The target is a winged helix-turn-helix domain-containing protein from Methanolobus.

Target sequence: MDISIAILKIAMHGAKKTHIVYKANLNSTIADKYISTLEDKKLIERKENIFMTTDKGRMYEETASELMAH

Starting nanobody, numbered sequentially along the chain: QVQLQESGGGLVQAGGSLRLSCAASGSIDEFILAGWYRQAPGKEREFVAGILFGILRVYADSVKGRFTISRDNAKNTVYLQMNSLKPEDTAVYYCAVKDESGGFTRSSWKEGSLYWGQGTQVTVSS

A model of the two together, with the target as the first chain:
């Protein structure tokens, strides 16, 4: 599974960075790079310590999953 | 409305390489999807490679490791670098883009604003 897609799935209802790192089986440095990219594209947003997948991020995840399923 | 012009197709020997280009006309500042599909004689059109939201590169299993998709935002152009070509890659290759005009629903994604180029023939001889 693509790392960006995994992060967006984990953060659908909010997640701390430590939860993202654990659930996606990442290290902190790799997670920071992907989260930063997702924030830049407005696919995920940060409020204090919680990352939340945006509506745009949900569409991104759904689209990618559909294309990769076949 | 977006118009797409593919170029770079042709005849190449197995193991060879080609680079397809797709120049878009009309103004769409961001495409939800920009990518390539292909259709071989007697087969349905199939997804090859795409860039979602300008960041995720997605590839069909049959082309992973051999094809690379890229985009030049300044030129509004999408490229498909095709290496290690095989006879089964022979097809008409279509550029396709999807804008945000249909919104962010499943139905609008499947039915809406997908735009197609005219296609460019790629023929890989053994």
């Amino acid at each position: 599974m693509d790392i960006s897609i995994a992060i967006l799935k984990i953060a659908m209802h909010g997640a701390k960075k430590t939860h993202i790192v654990y659930k996606a089986n990442l290290n902190s440095t790799i997670a920071d790079k992907y989260i930063s990219t997702l924030e830049d594209k407005k696919l995920i947003e940060r409020k204090e310590n919680i990352f939340m997948t945006t509506d745009k991020g949900r569409m991104y995840e759904e689209t990618a999953s559909e294309l990769m399923a076949h | 409305q977006v118009q797409l012009q593919e170029s770079g197709g042709g005849l190449v020997q197995a193991g060879g390489s080609l680079r397809l280009s797709c120049a878009a006309s009309g103004s769409i500042d961001e495409f939800i999807l920009a990518g390539w599909y292909r259709q071989a004689p007697g087969k349905e059109r199939e997804f090859v490679a795409g860039i979602l939201f300008g960041i995720l590169r997605v590839y069909a299993d049959s082309v992973k490791g051999r094809f690379t998709i890229s985009r030049d935002n300044a030129k509004n152009t999408v490229y498909l670098q095709m290496n290690s070509l095989k006879p089964e890659d022979t097809a008409v290759y279509y550029c396709a883009v999807k804008d945000e005009s249909g919104g962010f629903t499943r139905s609008s994604w499947k039915e809406g604003s997908l735009y197609w180029g005219q296609g460019t023939q790629v023929t890989v001889s053994s």

Every structure and binding outcome here comes from computation, with nothing measured in the laboratory.

## Design 1

Ile32Phe + Phe53Asp + Ile55Leu is predicted to bind more tightly than the starting nanobody and becomes the parent. In CDR1, Ile32 had no steady contact, whereas Phe32 lies against the target's helical Met59, Tyr60 and Thr63. In CDR2, Asp53 keeps the phenylalanine's contact with target Tyr60, turns its packing on Lys56 into a salt bridge and adds a backbone hydrogen bond to Lys41. Leu55 meets target Thr37, Lys41 and Tyr60, as isoleucine did. The new aromatic packing is a plausible source of the gain, but the three substitutions cannot be separated.

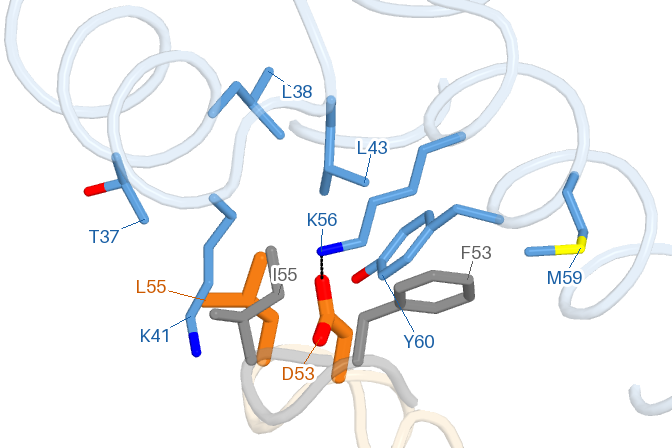
Ile55Leu and Phe53Asp near target Thr37, Lys41, Lys56 and Tyr60, with old side chains gray, new ones orange and target residues blue. The close-ups each come from a single predicted structure, whose polar contacts are dashed; some don't hold up in repeat predictions, and the text doesn't count them.

## Design 2

Asp53Met + Arg57Thr is expected to help, and both substitutions carry forward. Met53 gives up the salt bridge but packs against target Lys41, Leu43, Lys56 and Tyr60. Lysines have long hydrocarbon stems, so this patch may suit a flexible nonpolar side chain despite its charge. CDR2 position 57 has no steady contact before or after.

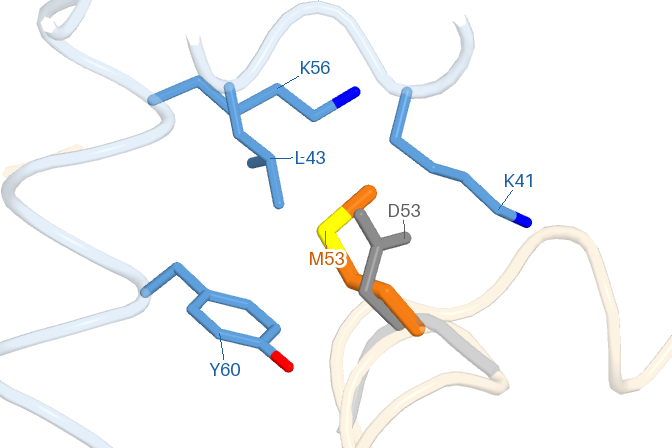
Asp53Met among target Lys41, Leu43, Lys56 and Tyr60.

## Design 3

Phe32Tyr + Leu56Ile is predicted to bind far more weakly, so the parent stays. In the parent, Phe32 covers target Met59, Tyr60 and Thr63, and CDR2's Leu56 touches Met68. The variant cannot be placed reliably on the target. A buried hydroxyl at 32 or branching near the backbone at 56 could be responsible.

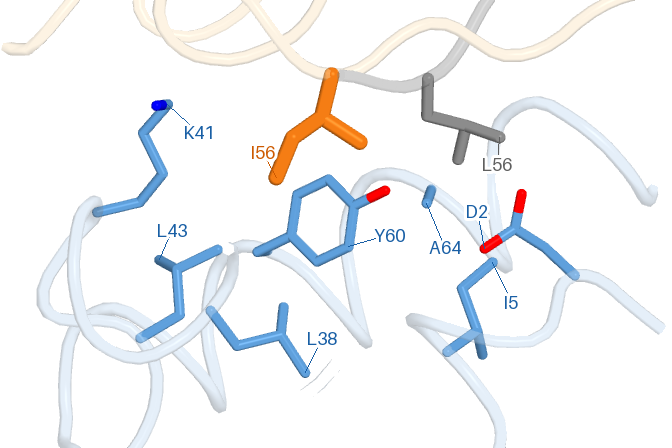
Leu56Ile with nearby target residues, including Asp2, Ile5 and Tyr60.

## Design 4

Leu52Trp + Lys98Asp + Phe104Ile is expected to hurt badly and is dropped. The parent's Leu52, in CDR2, sits on target Tyr60, Thr63 and Ala64. In CDR3, Phe104 rests on target Lys56 and Met59, while Lys98 has no steady partner. No dependable complex emerges, and this design alone cannot assign the blame.

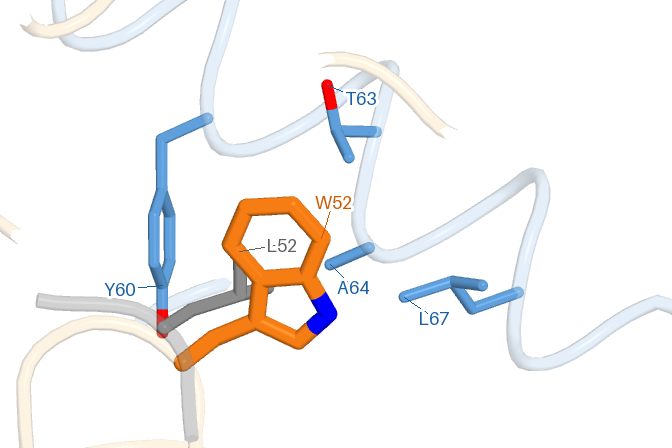
Leu52Trp beside target Tyr60, Thr63, Ala64 and Leu67.

## Design 5

With Leu52Gln alone, predicted binding is much weaker, and the parent is retained. Glutamine is close to leucine in size, yet the model finds no convincing binding mode. The surface formed by target Tyr60, Thr63 and Ala64 probably offers an amide too little to repay the loss of its water.

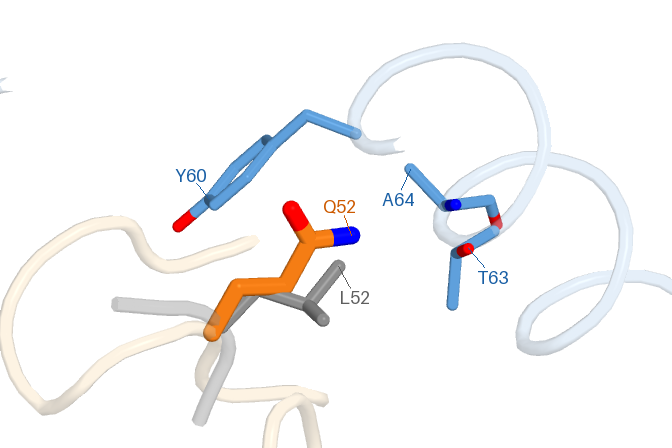
Leu52Gln against target Tyr60, Thr63 and Ala64.

## Design 6

Leu52Trp by itself is also predicted to bind far more weakly and is discarded. Leucine's packing on the target helix again gives way to an uncertain placement, so this substitution would suffice to explain design 4. Since tryptophan is hydrophobic but bulky, the site appears to select for size as well as nonpolar character.

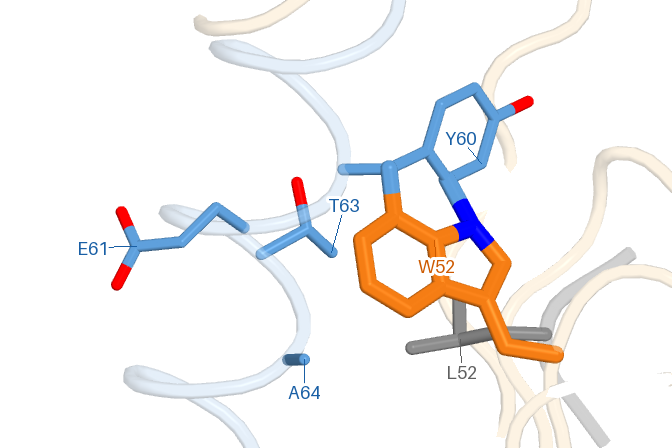
Leu52Trp with target Tyr60, Glu61, Thr63 and Ala64.

## Design 7

Thr57Ile + Trp109Leu is expected to help and gives the new parent. In CDR3, Trp109 lay on target Met59 and Thr63, whereas Leu109 sits further along the helix, on Thr63, Glu66 and Leu67. The smaller side chain may fit that stretch better. Ile57 still has no steady contact, though an indirect contribution is possible.

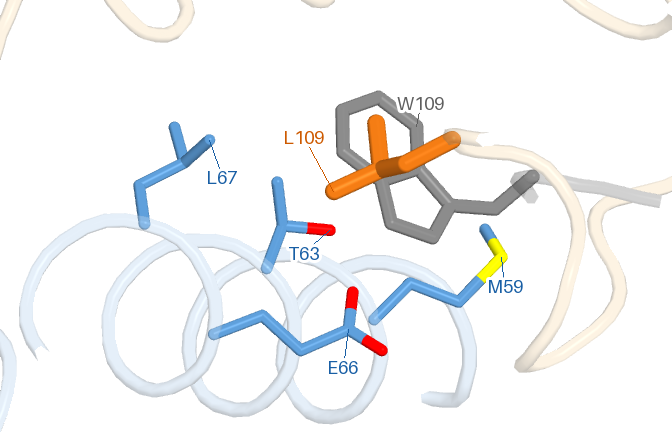
Trp109Leu alongside target Met59, Thr63, Glu66 and Leu67.

## Design 8

Ser101Ala is predicted to tighten binding and is kept. This CDR3 serine had no steady contact, and alanine only grazes target Lys56 and Met59. So little contact hardly explains the gain, which may instead reflect the loop's preferred shape.

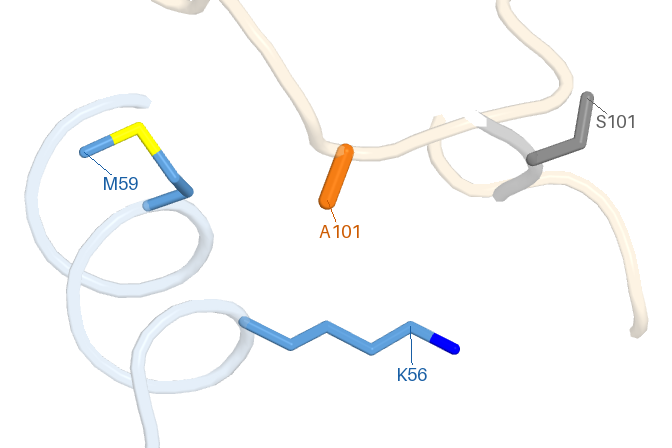
Ser101Ala near target Lys56 and Met59, with the old binder laid onto the new pose.

## Design 9

Phe104Leu + Arg106His leaves predicted binding essentially unchanged and is not adopted. Phe104 touches target Met59 and Thr63 in the parent, and leucine keeps only Met59. Also in CDR3, Arg106 forms a salt bridge with target Glu66, while histidine has no steady contact. Unless the two effects offset each other, neither the ring nor the salt bridge seems essential.

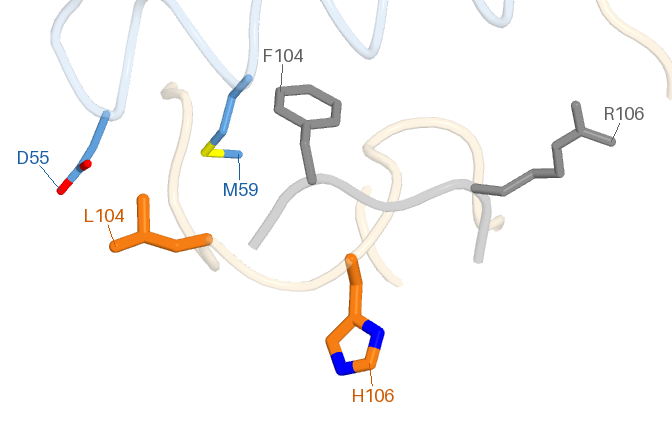
Phe104Leu and Arg106His with target Asp55 and Met59, the old binder laid onto the new pose.

## Design 10

Met53Asp + Leu114Ser is predicted to bind much more weakly, and the parent stands. Asp53 restores the salt bridge to target Lys56 and keeps the backbone hydrogen bond to Lys41, but loses methionine's packing on Lys41 and Leu43. The nanobody's Leu109 also slips off target Glu66. CDR3 position 114 has no steady contact with either side chain, so any effect there is presumably indirect.

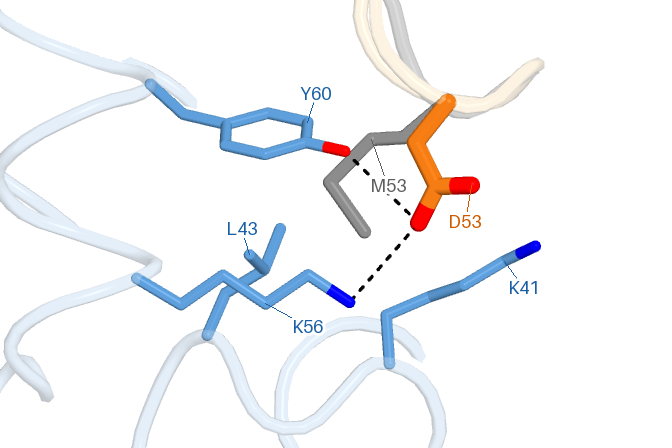
Met53Asp facing target Lys41, Leu43, Lys56 and Tyr60.

## Design 11

Phe32Tyr + Leu56Phe is expected to hurt greatly and is set aside. The parent has Phe32 on target Met59, Tyr60 and Thr63, with Leu56 now against Asp2, but the variant has no trustworthy pose. Tyr32 is shared with design 3, which casts suspicion on its hydroxyl, although both designs also replace Leu56.

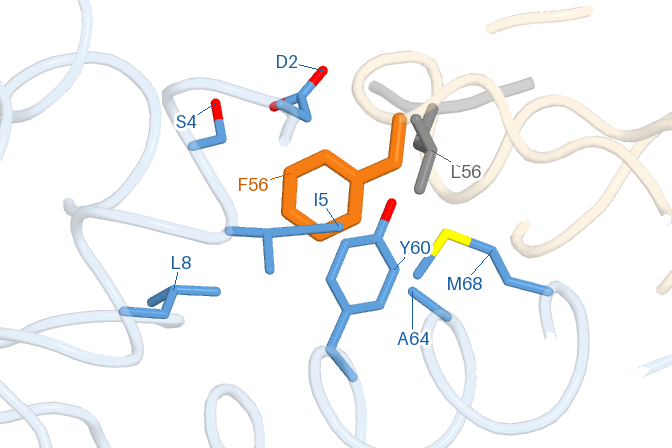
Leu56Phe near target Asp2, Ile5, Tyr60 and Met68.

## Design 12

For Leu56Gly + Thr105Arg, the prediction is far weaker binding, and neither substitution is kept. Gly56 loses leucine's contact with target Asp2 and only brushes Met1. In CDR3, Arg105 just reaches target Met59, where threonine had no steady contact. Glycine may both remove packing and loosen CDR2, but the arginine could share the blame.

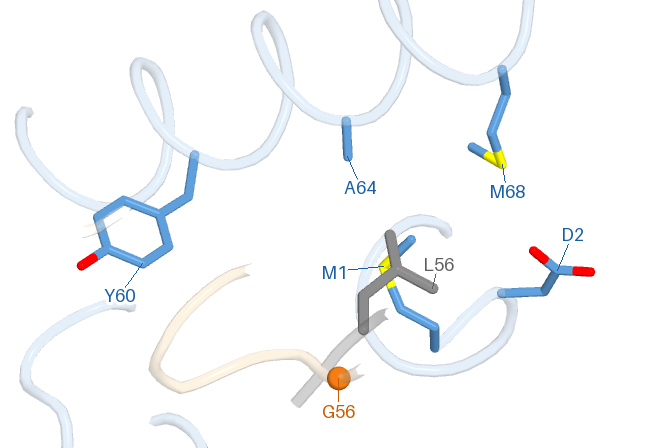
Leu56Gly with target Met1, Asp2, Tyr60, Ala64 and Met68.

## Design 13

Leu55Val + Arg106Thr is predicted to weaken binding sharply, leaving the parent in place. The shorter Val55 keeps target Lys41 but no longer reaches Thr37 or Tyr60. Thr106 touches target Glu66 without a salt bridge. Nearby, the nanobody's Phe32 loses target Met59, and its Met53 loses Leu43. Because design 9 tolerated losing the salt bridge, valine is the likelier cause.

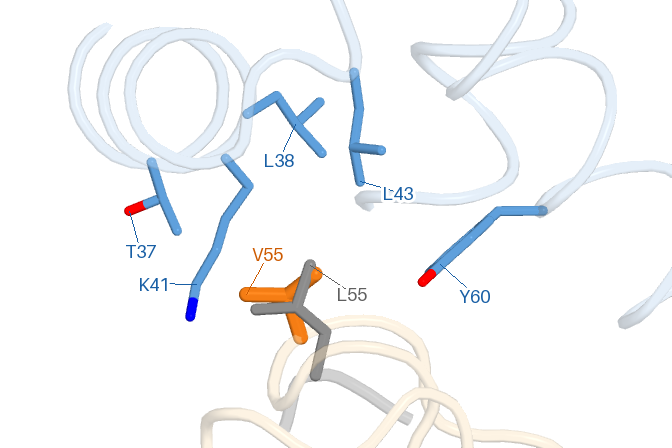
Leu55Val among target Thr37, Leu38, Lys41, Leu43 and Tyr60.

## Design 14

Lys110Leu makes no appreciable difference to predicted binding and is not carried forward. Neither side chain at this CDR3 position steadily contacts the target, so the added hydrophobicity has nothing obvious to cover. The neighboring Leu109 loses target Glu66 at no evident cost.

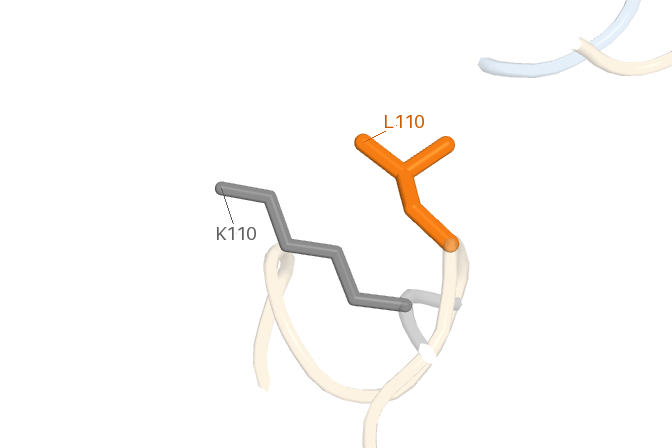
Lys110Leu, with no target residue close enough to be drawn.

## Design 15

Leu52Trp + Thr105Asn is expected to hurt severely and is dropped. Leu52 in this parent contacts target Tyr60, Thr63, Ala64 and Leu67, while Thr105 has no steady partner. The variant yields no reliable complex, as with tryptophan alone in design 6, so little can be learned about the asparagine.

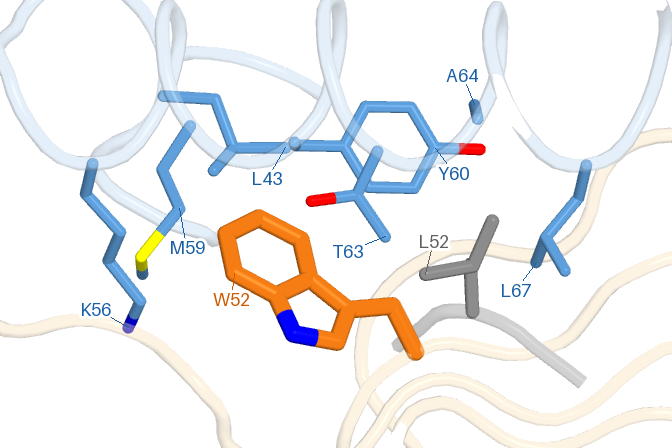
Leu52Trp with surrounding target residues, including Tyr60, Thr63, Ala64 and Leu67.

## Design 16

Met53Asp alone is predicted to bind more weakly and is not kept. The salt bridge to target Lys56 again replaces packing on Lys41 and Leu43. The nanobody's Phe32 and Phe104 pick up target Lys56, and its Lys98 picks up Met59, without making up the difference. This supports methionine's role in design 2, and the larger loss in design 10 suggests that Leu114Ser carried its own cost.

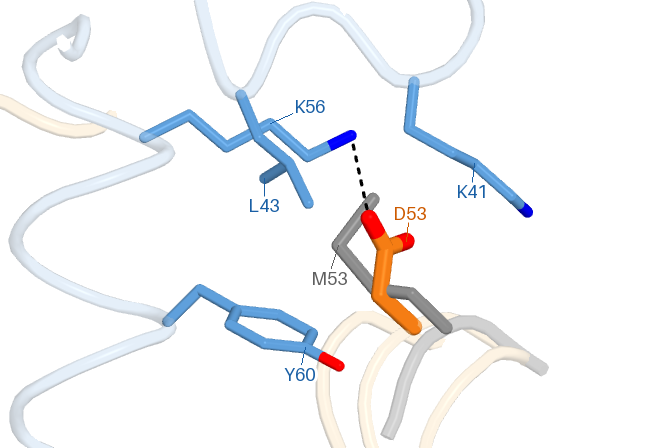
Met53Asp next to target Lys41, Leu43, Lys56 and Tyr60.

## What the target wants

The best overall is design 8, which differs from the start by Ile32Phe + Phe53Met + Ile55Leu + Arg57Ile + Ser101Ala + Trp109Leu. It is predicted to bind far more tightly than the starting nanobody, with moderate confidence in the modelled interface.

Final sequence: QVQLQESGGGLVQAGGSLRLSCAASGSIDEFFLAGWYRQAPGKEREFVAGILMGLLIVYADSVKGRFTISRDNAKNTVYLQMNSLKPEDTAVYYCAVKDEAGGFTRSSLKEGSLYWGQGTQVTVSS

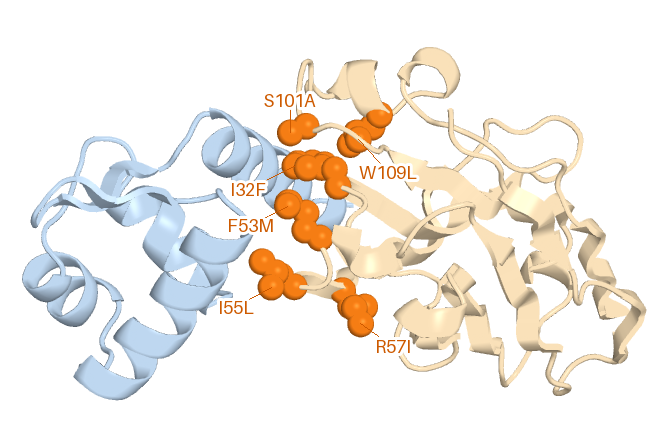
The whole final complex, with the target pale blue, the binder pale orange and side chains that differ from the start as orange spheres.

The predictions favor well-fitted nonpolar side chains along the target helix bearing Met59, Tyr60, Thr63, Ala64 and Leu67. The nanobody covers it with Phe32, Leu52, Phe104 and Leu109, while framework Phe47 and CDR2's Val58 meet the Leu67 end. Beside target Lys41 and Leu43, methionine is preferred to aspartate at binder position 53, and Leu55 has the length to span target Thr37 and Tyr60. Alanine is favored over serine at binder position 101.

The clearest things to avoid are bulk or polarity at binder position 52 and trading packing for a salt bridge at 53. Tyrosine at 32, valine at 55 and replacements for Leu56 or Leu114 also look unfavorable, though each was tried only in combination. Positions 104, 106 and 110 appear more forgiving.